# Substitutions in a nanobody designed against ribosomal protein bS6

The starting design was a 115-residue nanobody modelled against bS6, a protein of the bacterial small ribosomal subunit.

Starting design: QLQLVESGGGLVQAGGSMRLSCAASRNIIGYVMGWHRQAPGKQRELVAKIVGSTPTYADSVKGRFTISRDNTKNTVYLQMNSLKVEDTAVYYCAAFRSVLGPDYWGQGTQVTVSS

Target: MDSKAYEILYIILPNFSEEQRGKISDVVQAAITEKGGSILEFQDLGLKDFAMELRKEKQGHYHLCRFMATNDQLTNLHERLAVTEDIFRFMIVTLDSVLTKSELAEKVK

Modelled complex:
């Protein structure tokens, strides 16, 4: 199985403390690595307003993690995150190339 | 349910070494594993954690303690070197896989460092 580069953007609601957000980020990274995936980069993008209200929420803490994974590892990550209430929303995309900072900022909306 | 059992604690002279083990009742792949300690009259504090294969340490133990895991044996270790009297505490193994789900804790093992 070949490994590919991916990027996950995930949002944690502001009611979680800084300590709790750290634990959630640990869980995300553990889920990526549990079957052999590799972390490339992690960024705390901070608190951001949503462009429109989502499920009656107006803002959240955005996080970005780039990683290497096979299809099986990606499926495992998706399944783990889909059942957790720790994460308000997440999105995983394949990295086509090295993205600029401008392109990354545009993708977080 | 995940059950954790610590072992390896005891009495050791300052400057000495000790290795703690934490046996888990089932597969620990995907868990964030850690060691905490509680000295008499103090709050429990994180000593070390391991996320996948990446360790993180409290400043007070950096360079002296090493956390490791063996997923094939469902076991986590804490190698403690250059022990100080201040390291005297009950040491607890901990695990979690979700913030809103349960944290799992062992019963603890006493480490006593004599001068």

Structures and outcomes alike were computed rather than measured, with effects on binding inferred from how the predicted interfaces were rated. Residues are numbered sequentially along each chain, not by an antibody scheme.

All three binding loops sat against a helical stretch of the target running from K23 to E34. In the binder's CDR1, I29 lay against target E34, the G30 backbone hydrogen-bonded to target R80, and V32 touched target D26. In CDR2, K49 formed a salt bridge with that same aspartate, while V51 rested on target D26, Q29 and A30.

In CDR3, F96 covered target K23 and V27, and D103 paired with that lysine. Binder R97 formed a salt bridge with target E34 and lay alongside target R80. Binder S98, V99 and L100 met the target loop carrying E85 and D86, with V99 also reaching target Q20, K23 and I24.

Each step made one substitution in the working design, the best variant up to that point, and was judged against it.

## 1. F96S

Replacing F96 in CDR3 with serine gave a predicted loss. The phenylalanine ring had covered target K23 and V27, and without it the nanobody could not be placed with confidence. Serine probably offered too little nonpolar surface for this patch, and F96 stayed.

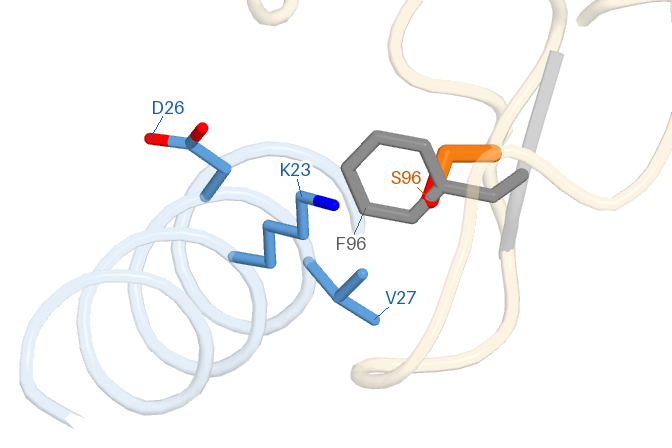
F96S beside target K23, D26 and V27, with the old side chain in gray, the new one in orange and the target's residues in blue. Here and below, any dashes link polar atoms that lie close in one sampled model; the text follows the consensus of the predictions, so the two can differ.

## 2. K49T

The CDR2 substitution K49T was expected to hurt and was set aside. Lysine had formed a salt bridge with target D26, which a short, neutral threonine cannot do. That loss is a plausible cause, although the variant had no reliable pose to inspect.

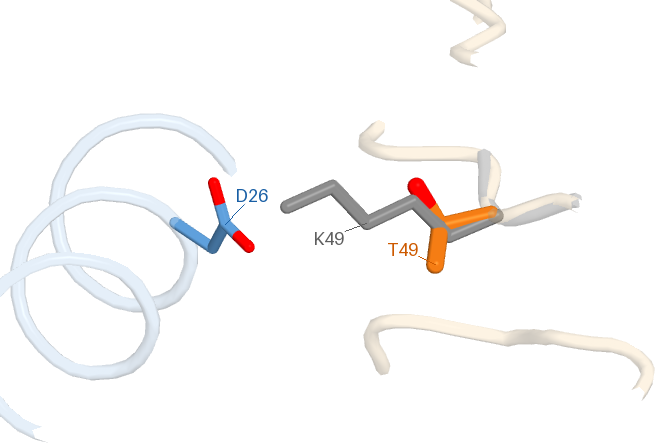
K49T near target D26, with the variant laid onto the earlier design's pose.

## 3. V32L

A predicted loss followed V32L in CDR1, so valine remained. It had rested against target D26, whereas the leucine variant's placement was uncertain. Both residues are hydrophobic, which suggests that size or shape was the difficulty.

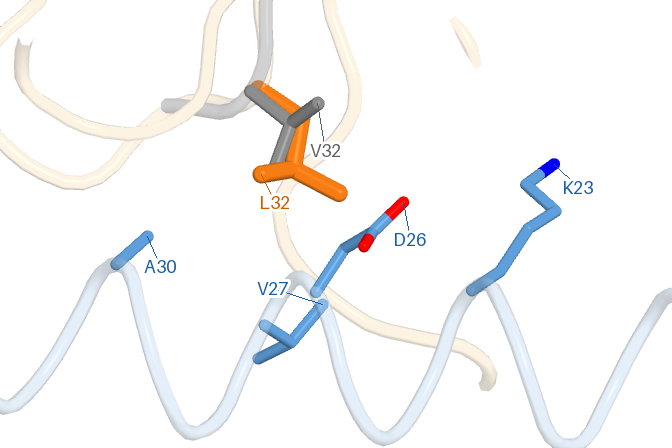
V32L overlaid on the earlier design's pose, with target K23, D26, V27 and A30.

## 4. V99T

In CDR3, V99T brought a predicted gain and entered the working design. Valine had touched target Q20, K23 and I24 and hydrogen-bonded to D86 through its backbone. Threonine touched target K23, I24 and V27 and also hydrogen-bonded to D86, while binder F96 gained contact with target D26. Threonine swaps one of valine's methyl groups for a hydroxyl, and less hydrophobic bulk may have sat more comfortably beside the acidic loop.

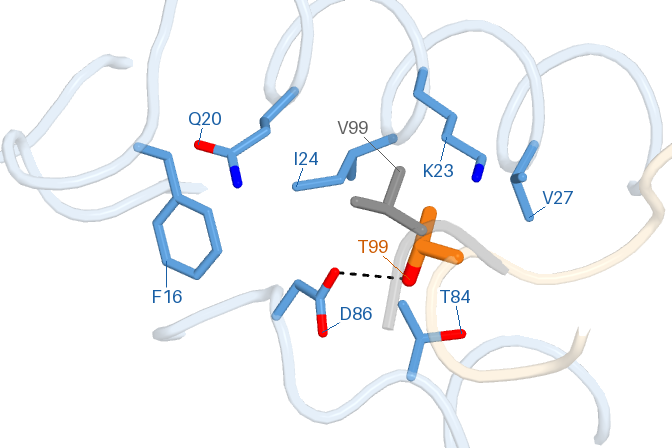
V99T among target Q20, K23, I24, V27 and D86.

## 5. V32I

Isoleucine in place of V32 in CDR1 produced a large predicted loss and was discarded. Valine's contact with target D26 gave way to a complex too uncertain to interpret. Isoleucine keeps valine's branching and adds only one carbon, so there seemed to be little spare room here.

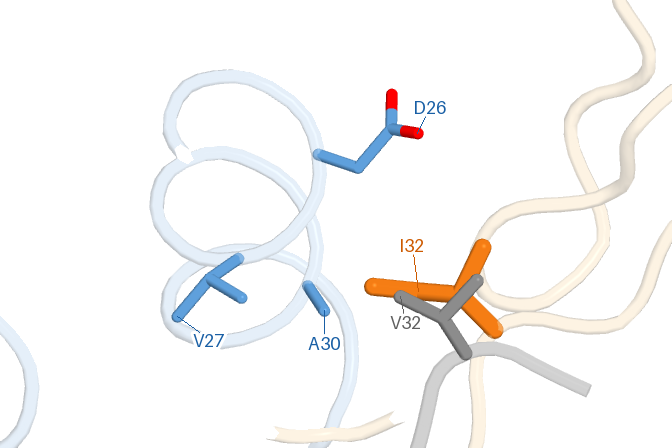
V32I with target D26, V27 and A30.

## 6. L100K

L100K in CDR3 was expected to help, and it was carried forward. Leucine had simply leaned on target D86, while lysine formed salt bridges with both E85 and D86. The benefit could have come from the new charge pairing or from removing a greasy side chain from an acidic surface, and this step alone could not separate the two.

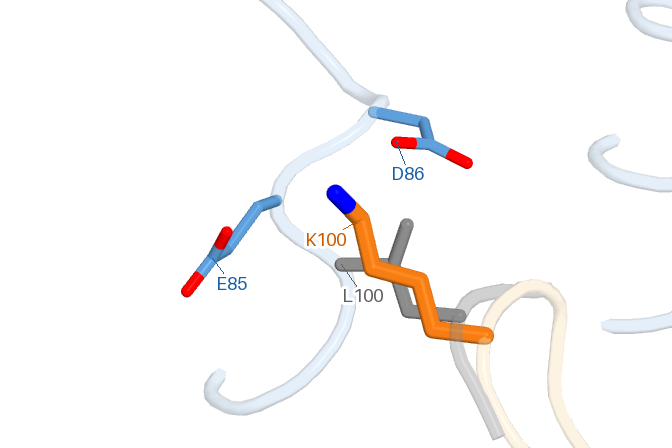
L100K next to target E85 and D86.

## 7. I29A

Changing I29 in CDR1 to alanine gave a large predicted gain, and A29 joined T99 and K100 in the working design. Both side chains touched target E34. Elsewhere, binder K49 lost some packing against target D26 but kept its salt bridge. The contacts do not explain the gain, though a smaller residue may have let the loop settle more easily.

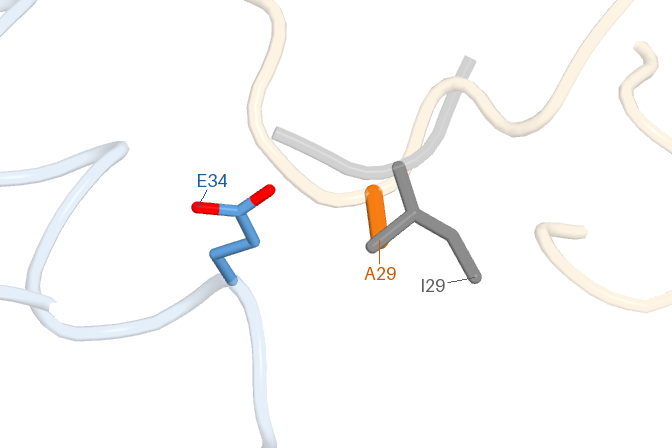
I29A beside target E34.

## 8. V51L

The CDR2 substitution V51L was expected to hurt considerably and was dropped. Valine had spanned target D26, Q29 and A30, but leucine reached only D26, and binder K100 also lost its packing against target D86. Leucine branches one carbon farther from the backbone, which probably matched the helix surface less well.

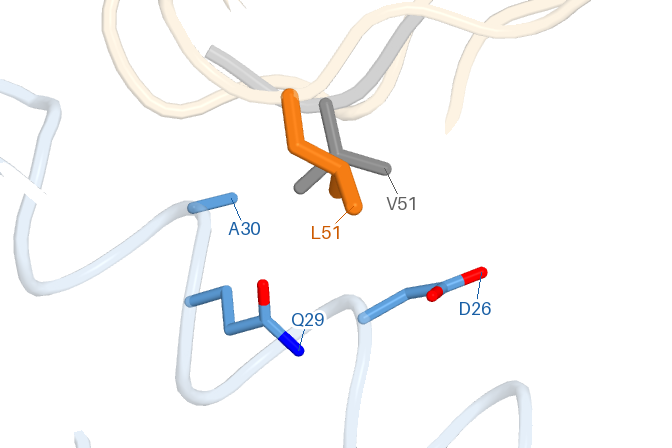
V51L against target D26, Q29 and A30.

## 9. T99A

T99A in CDR3 made little predicted difference, so threonine stayed. It had touched target I24 and V27 and hydrogen-bonded to D86. Alanine touched target K23 and I24 without that bond, and binder K100 lost its salt bridge to target D86. These polar links therefore looked dispensable, and the gain in step 4 may have owed more to removing valine than to adding a hydroxyl.

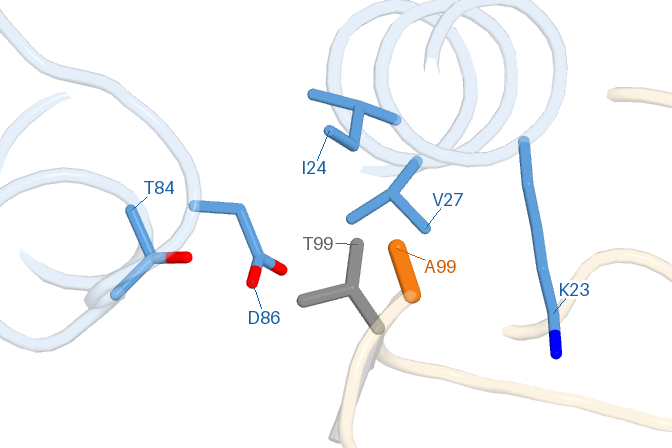
T99A with target K23, I24, V27, T84 and D86.

## 10. D103N

The prediction was essentially unchanged by D103N in CDR3, and the working design kept aspartate. Its salt bridge with target K23 dwindled to a glancing contact with the similarly shaped but neutral asparagine. Surface salt bridges often contribute little because water competes for both charges, which may have been the case here.

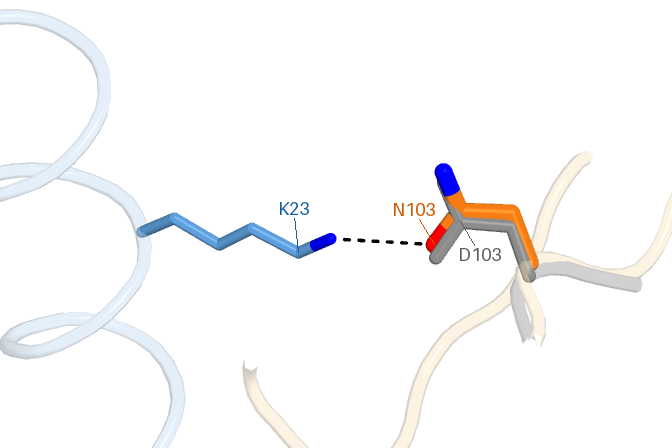
D103N near target K23.

## 11. R97Y

Tyrosine in place of R97 in CDR3 came out about even and was not adopted. Arginine's salt bridge with target E34 became a hydrogen bond with added packing. Both residues lay against target R80 and bonded to it through the backbone, but tyrosine removed the close approach of two positive charges. These changes may have offset one another.

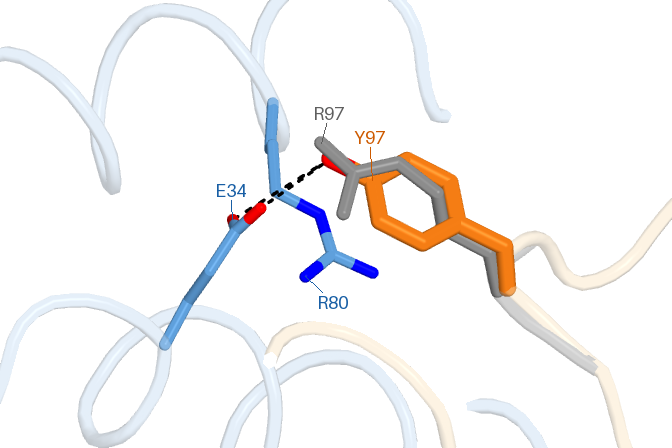
R97Y with target E34 and R80.

## 12. G30V

G30V in CDR1 led to a large predicted loss, and glycine was retained. Valine touched target E34, but the backbone hydrogen bond to target R80 disappeared, as did binder A29's contact with E34. Glycine fits tight spaces and allows backbone angles that valine resists, so the substitution probably disturbed the loop.

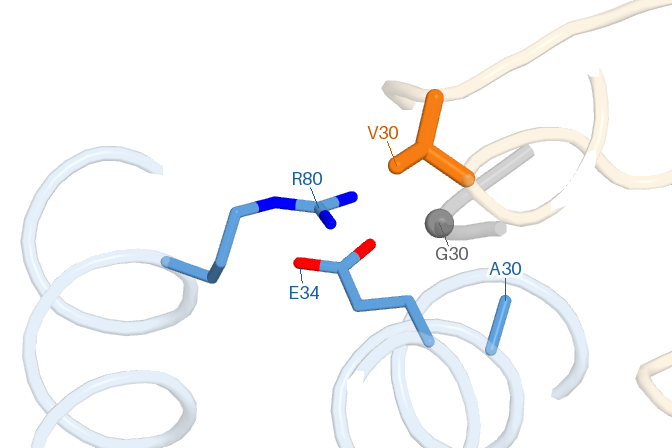
G30V among target A30, E34 and R80.

## 13. R97L

Leucine in place of R97 in CDR3 was expected to hurt badly and was not kept. It preserved the packing and backbone hydrogen bond with target R80 but made no contact with target E34. Binder K100 also stopped packing against target D86. Since tyrosine had engaged E34 and been tolerated, this position seemed to need a polar link to that glutamate, with or without a charge.

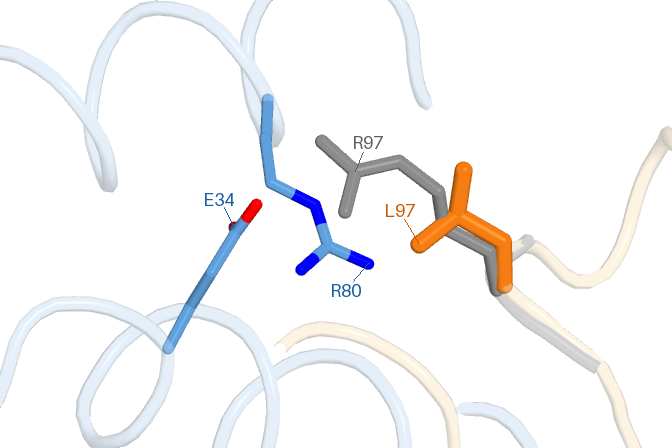
R97L beside target E34 and R80.

## 14. K49E

Reversing a CDR2 charge with K49E caused a large predicted loss, so lysine stayed. Where there had been a salt bridge with target D26, two negative groups now sat close together. Together with K49T, this suggested that losing the positive partner was costly and that repulsion added to the cost.

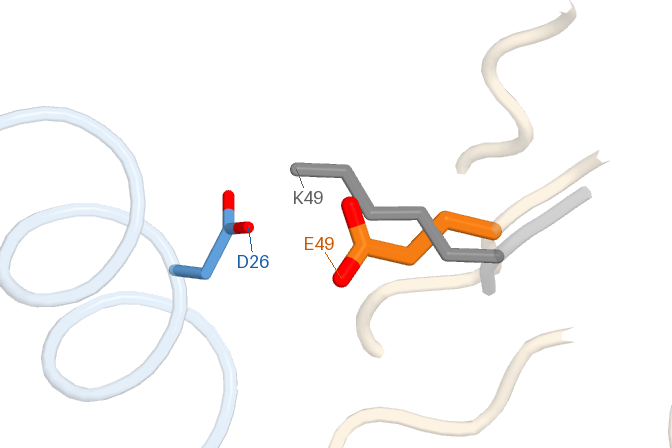
K49E next to target D26.

## 15. A29H

A29H in CDR1 registered as a predicted loss and was rejected. Alanine had nestled against target E34, whereas the larger histidine only grazed it. Isoleucine and histidine differ chemically, yet both fared worse than alanine, which pointed to a preference for small size.

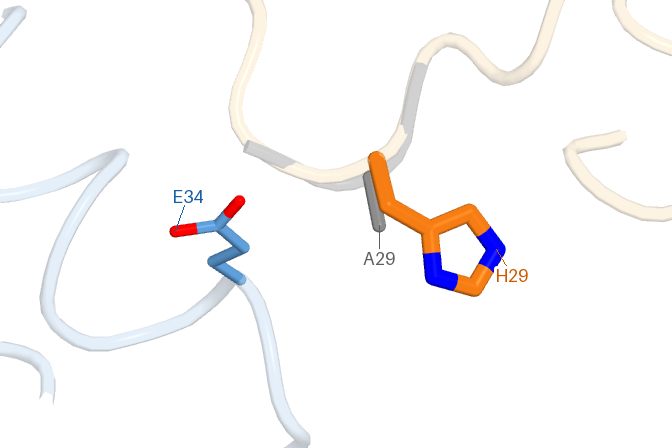
A29H near target E34.

## 16. V51I

No appreciable change was predicted for V51I in CDR2, and valine remained in the working design. Isoleucine kept the contacts with target D26, Q29 and A30. Like valine, and unlike leucine, it branches at the first side-chain carbon, so shape apparently mattered more here than an extra carbon did.

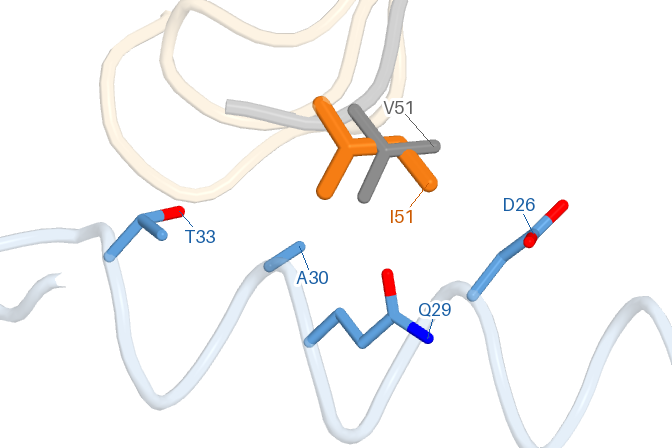
V51I against target D26, Q29, A30 and T33.

## 17. K100S

K100S in CDR3 was expected neither to help nor to hurt, and lysine was kept. It had packed against target D86 and formed a salt bridge there, while serine made no consistent target contact. Binder T99 picked up contact with target K23. This tolerance suggested that the gain in step 6 came largely from removing leucine.

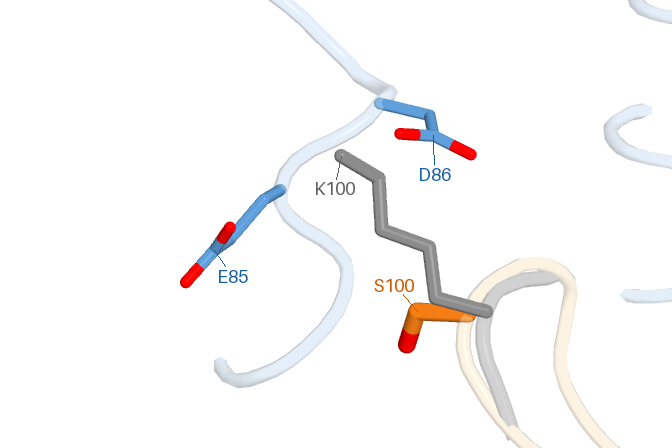
K100S with target E85 and D86.

## 18. K100Q

Glutamine in place of K100 in CDR3 left the prediction about level and was not carried forward. It exchanged the salt bridge with target D86 for a hydrogen bond and touched target E85, while binder T99 again reached target K23. Polar residues of quite different lengths thus seemed acceptable beside this loop.

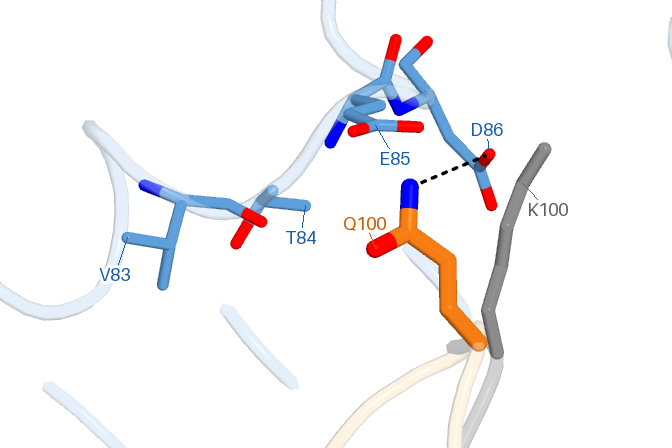
K100Q beside target V83, T84, E85 and D86.

## 19. V32P

A large predicted loss came with V32P in CDR1, leaving the working design as it was. Valine had touched target D26, but the proline variant yielded no trustworthy arrangement of the two proteins. Proline restricts the backbone and lacks an amide hydrogen, so it may have distorted the local structure.

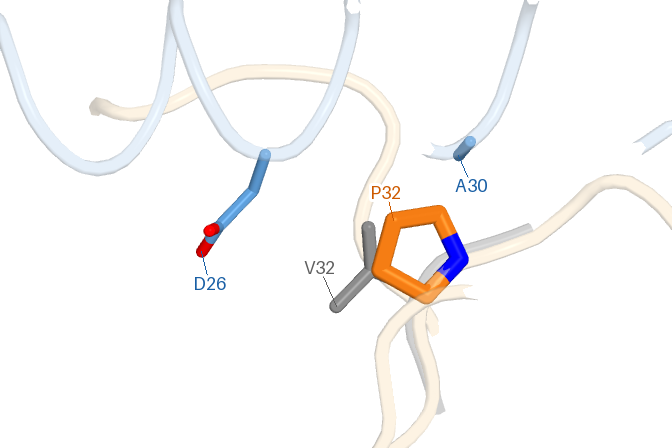
V32P superimposed on the earlier design's pose, with target D26 and A30.

## The final design and what the target wants

The best design overall carried I29A, V99T and L100K. It showed a large predicted gain over the start, and its interface was modelled with confidence.

Final design: QLQLVESGGGLVQAGGSMRLSCAASRNIAGYVMGWHRQAPGKQRELVAKIVGSTPTYADSVKGRFTISRDNTKNTVYLQMNSLKVEDTAVYYCAAFRSTKGPDYWGQGTQVTVSS

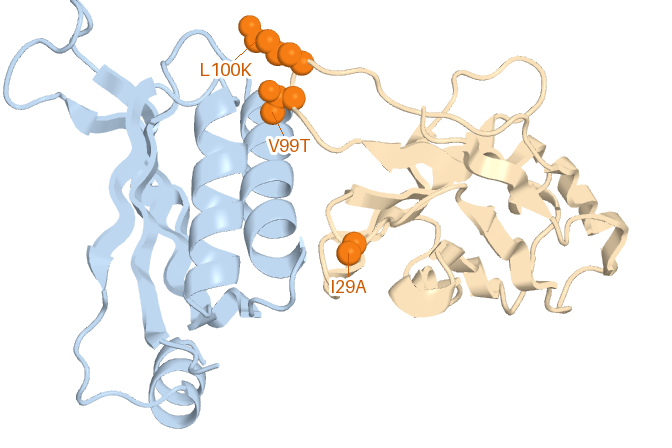
The whole final complex, with the target in pale blue, the binder in pale orange and the side chains changed by I29A, V99T and L100K as orange spheres.

The predictions favored a close fit along the target helix. Around target D26, that meant a positive lysine at binder position 49, valine at 32, and valine or isoleucine at 51, with the ring of binder F96 covering target K23, D26 and V27. Near target E34 and R80, they favored a small alanine at binder position 29, glycine at 30, and a residue at 97 able to make a polar contact with E34, such as arginine or tyrosine.

Beside the target's acidic loop the preferences were looser: threonine or alanine at binder position 99, and lysine, glutamine or serine at 100. The salt bridges from binder K100 and D103 could each be given up at little predicted cost.

The predictions argued against bulk at binder positions 29 and 30, any of the tested replacements for V32, threonine or a negative charge at 49, leucine at 51 or 97, and serine at 96. They also disfavored the hydrophobic V99 and L100 that the binder had first placed next to target D86.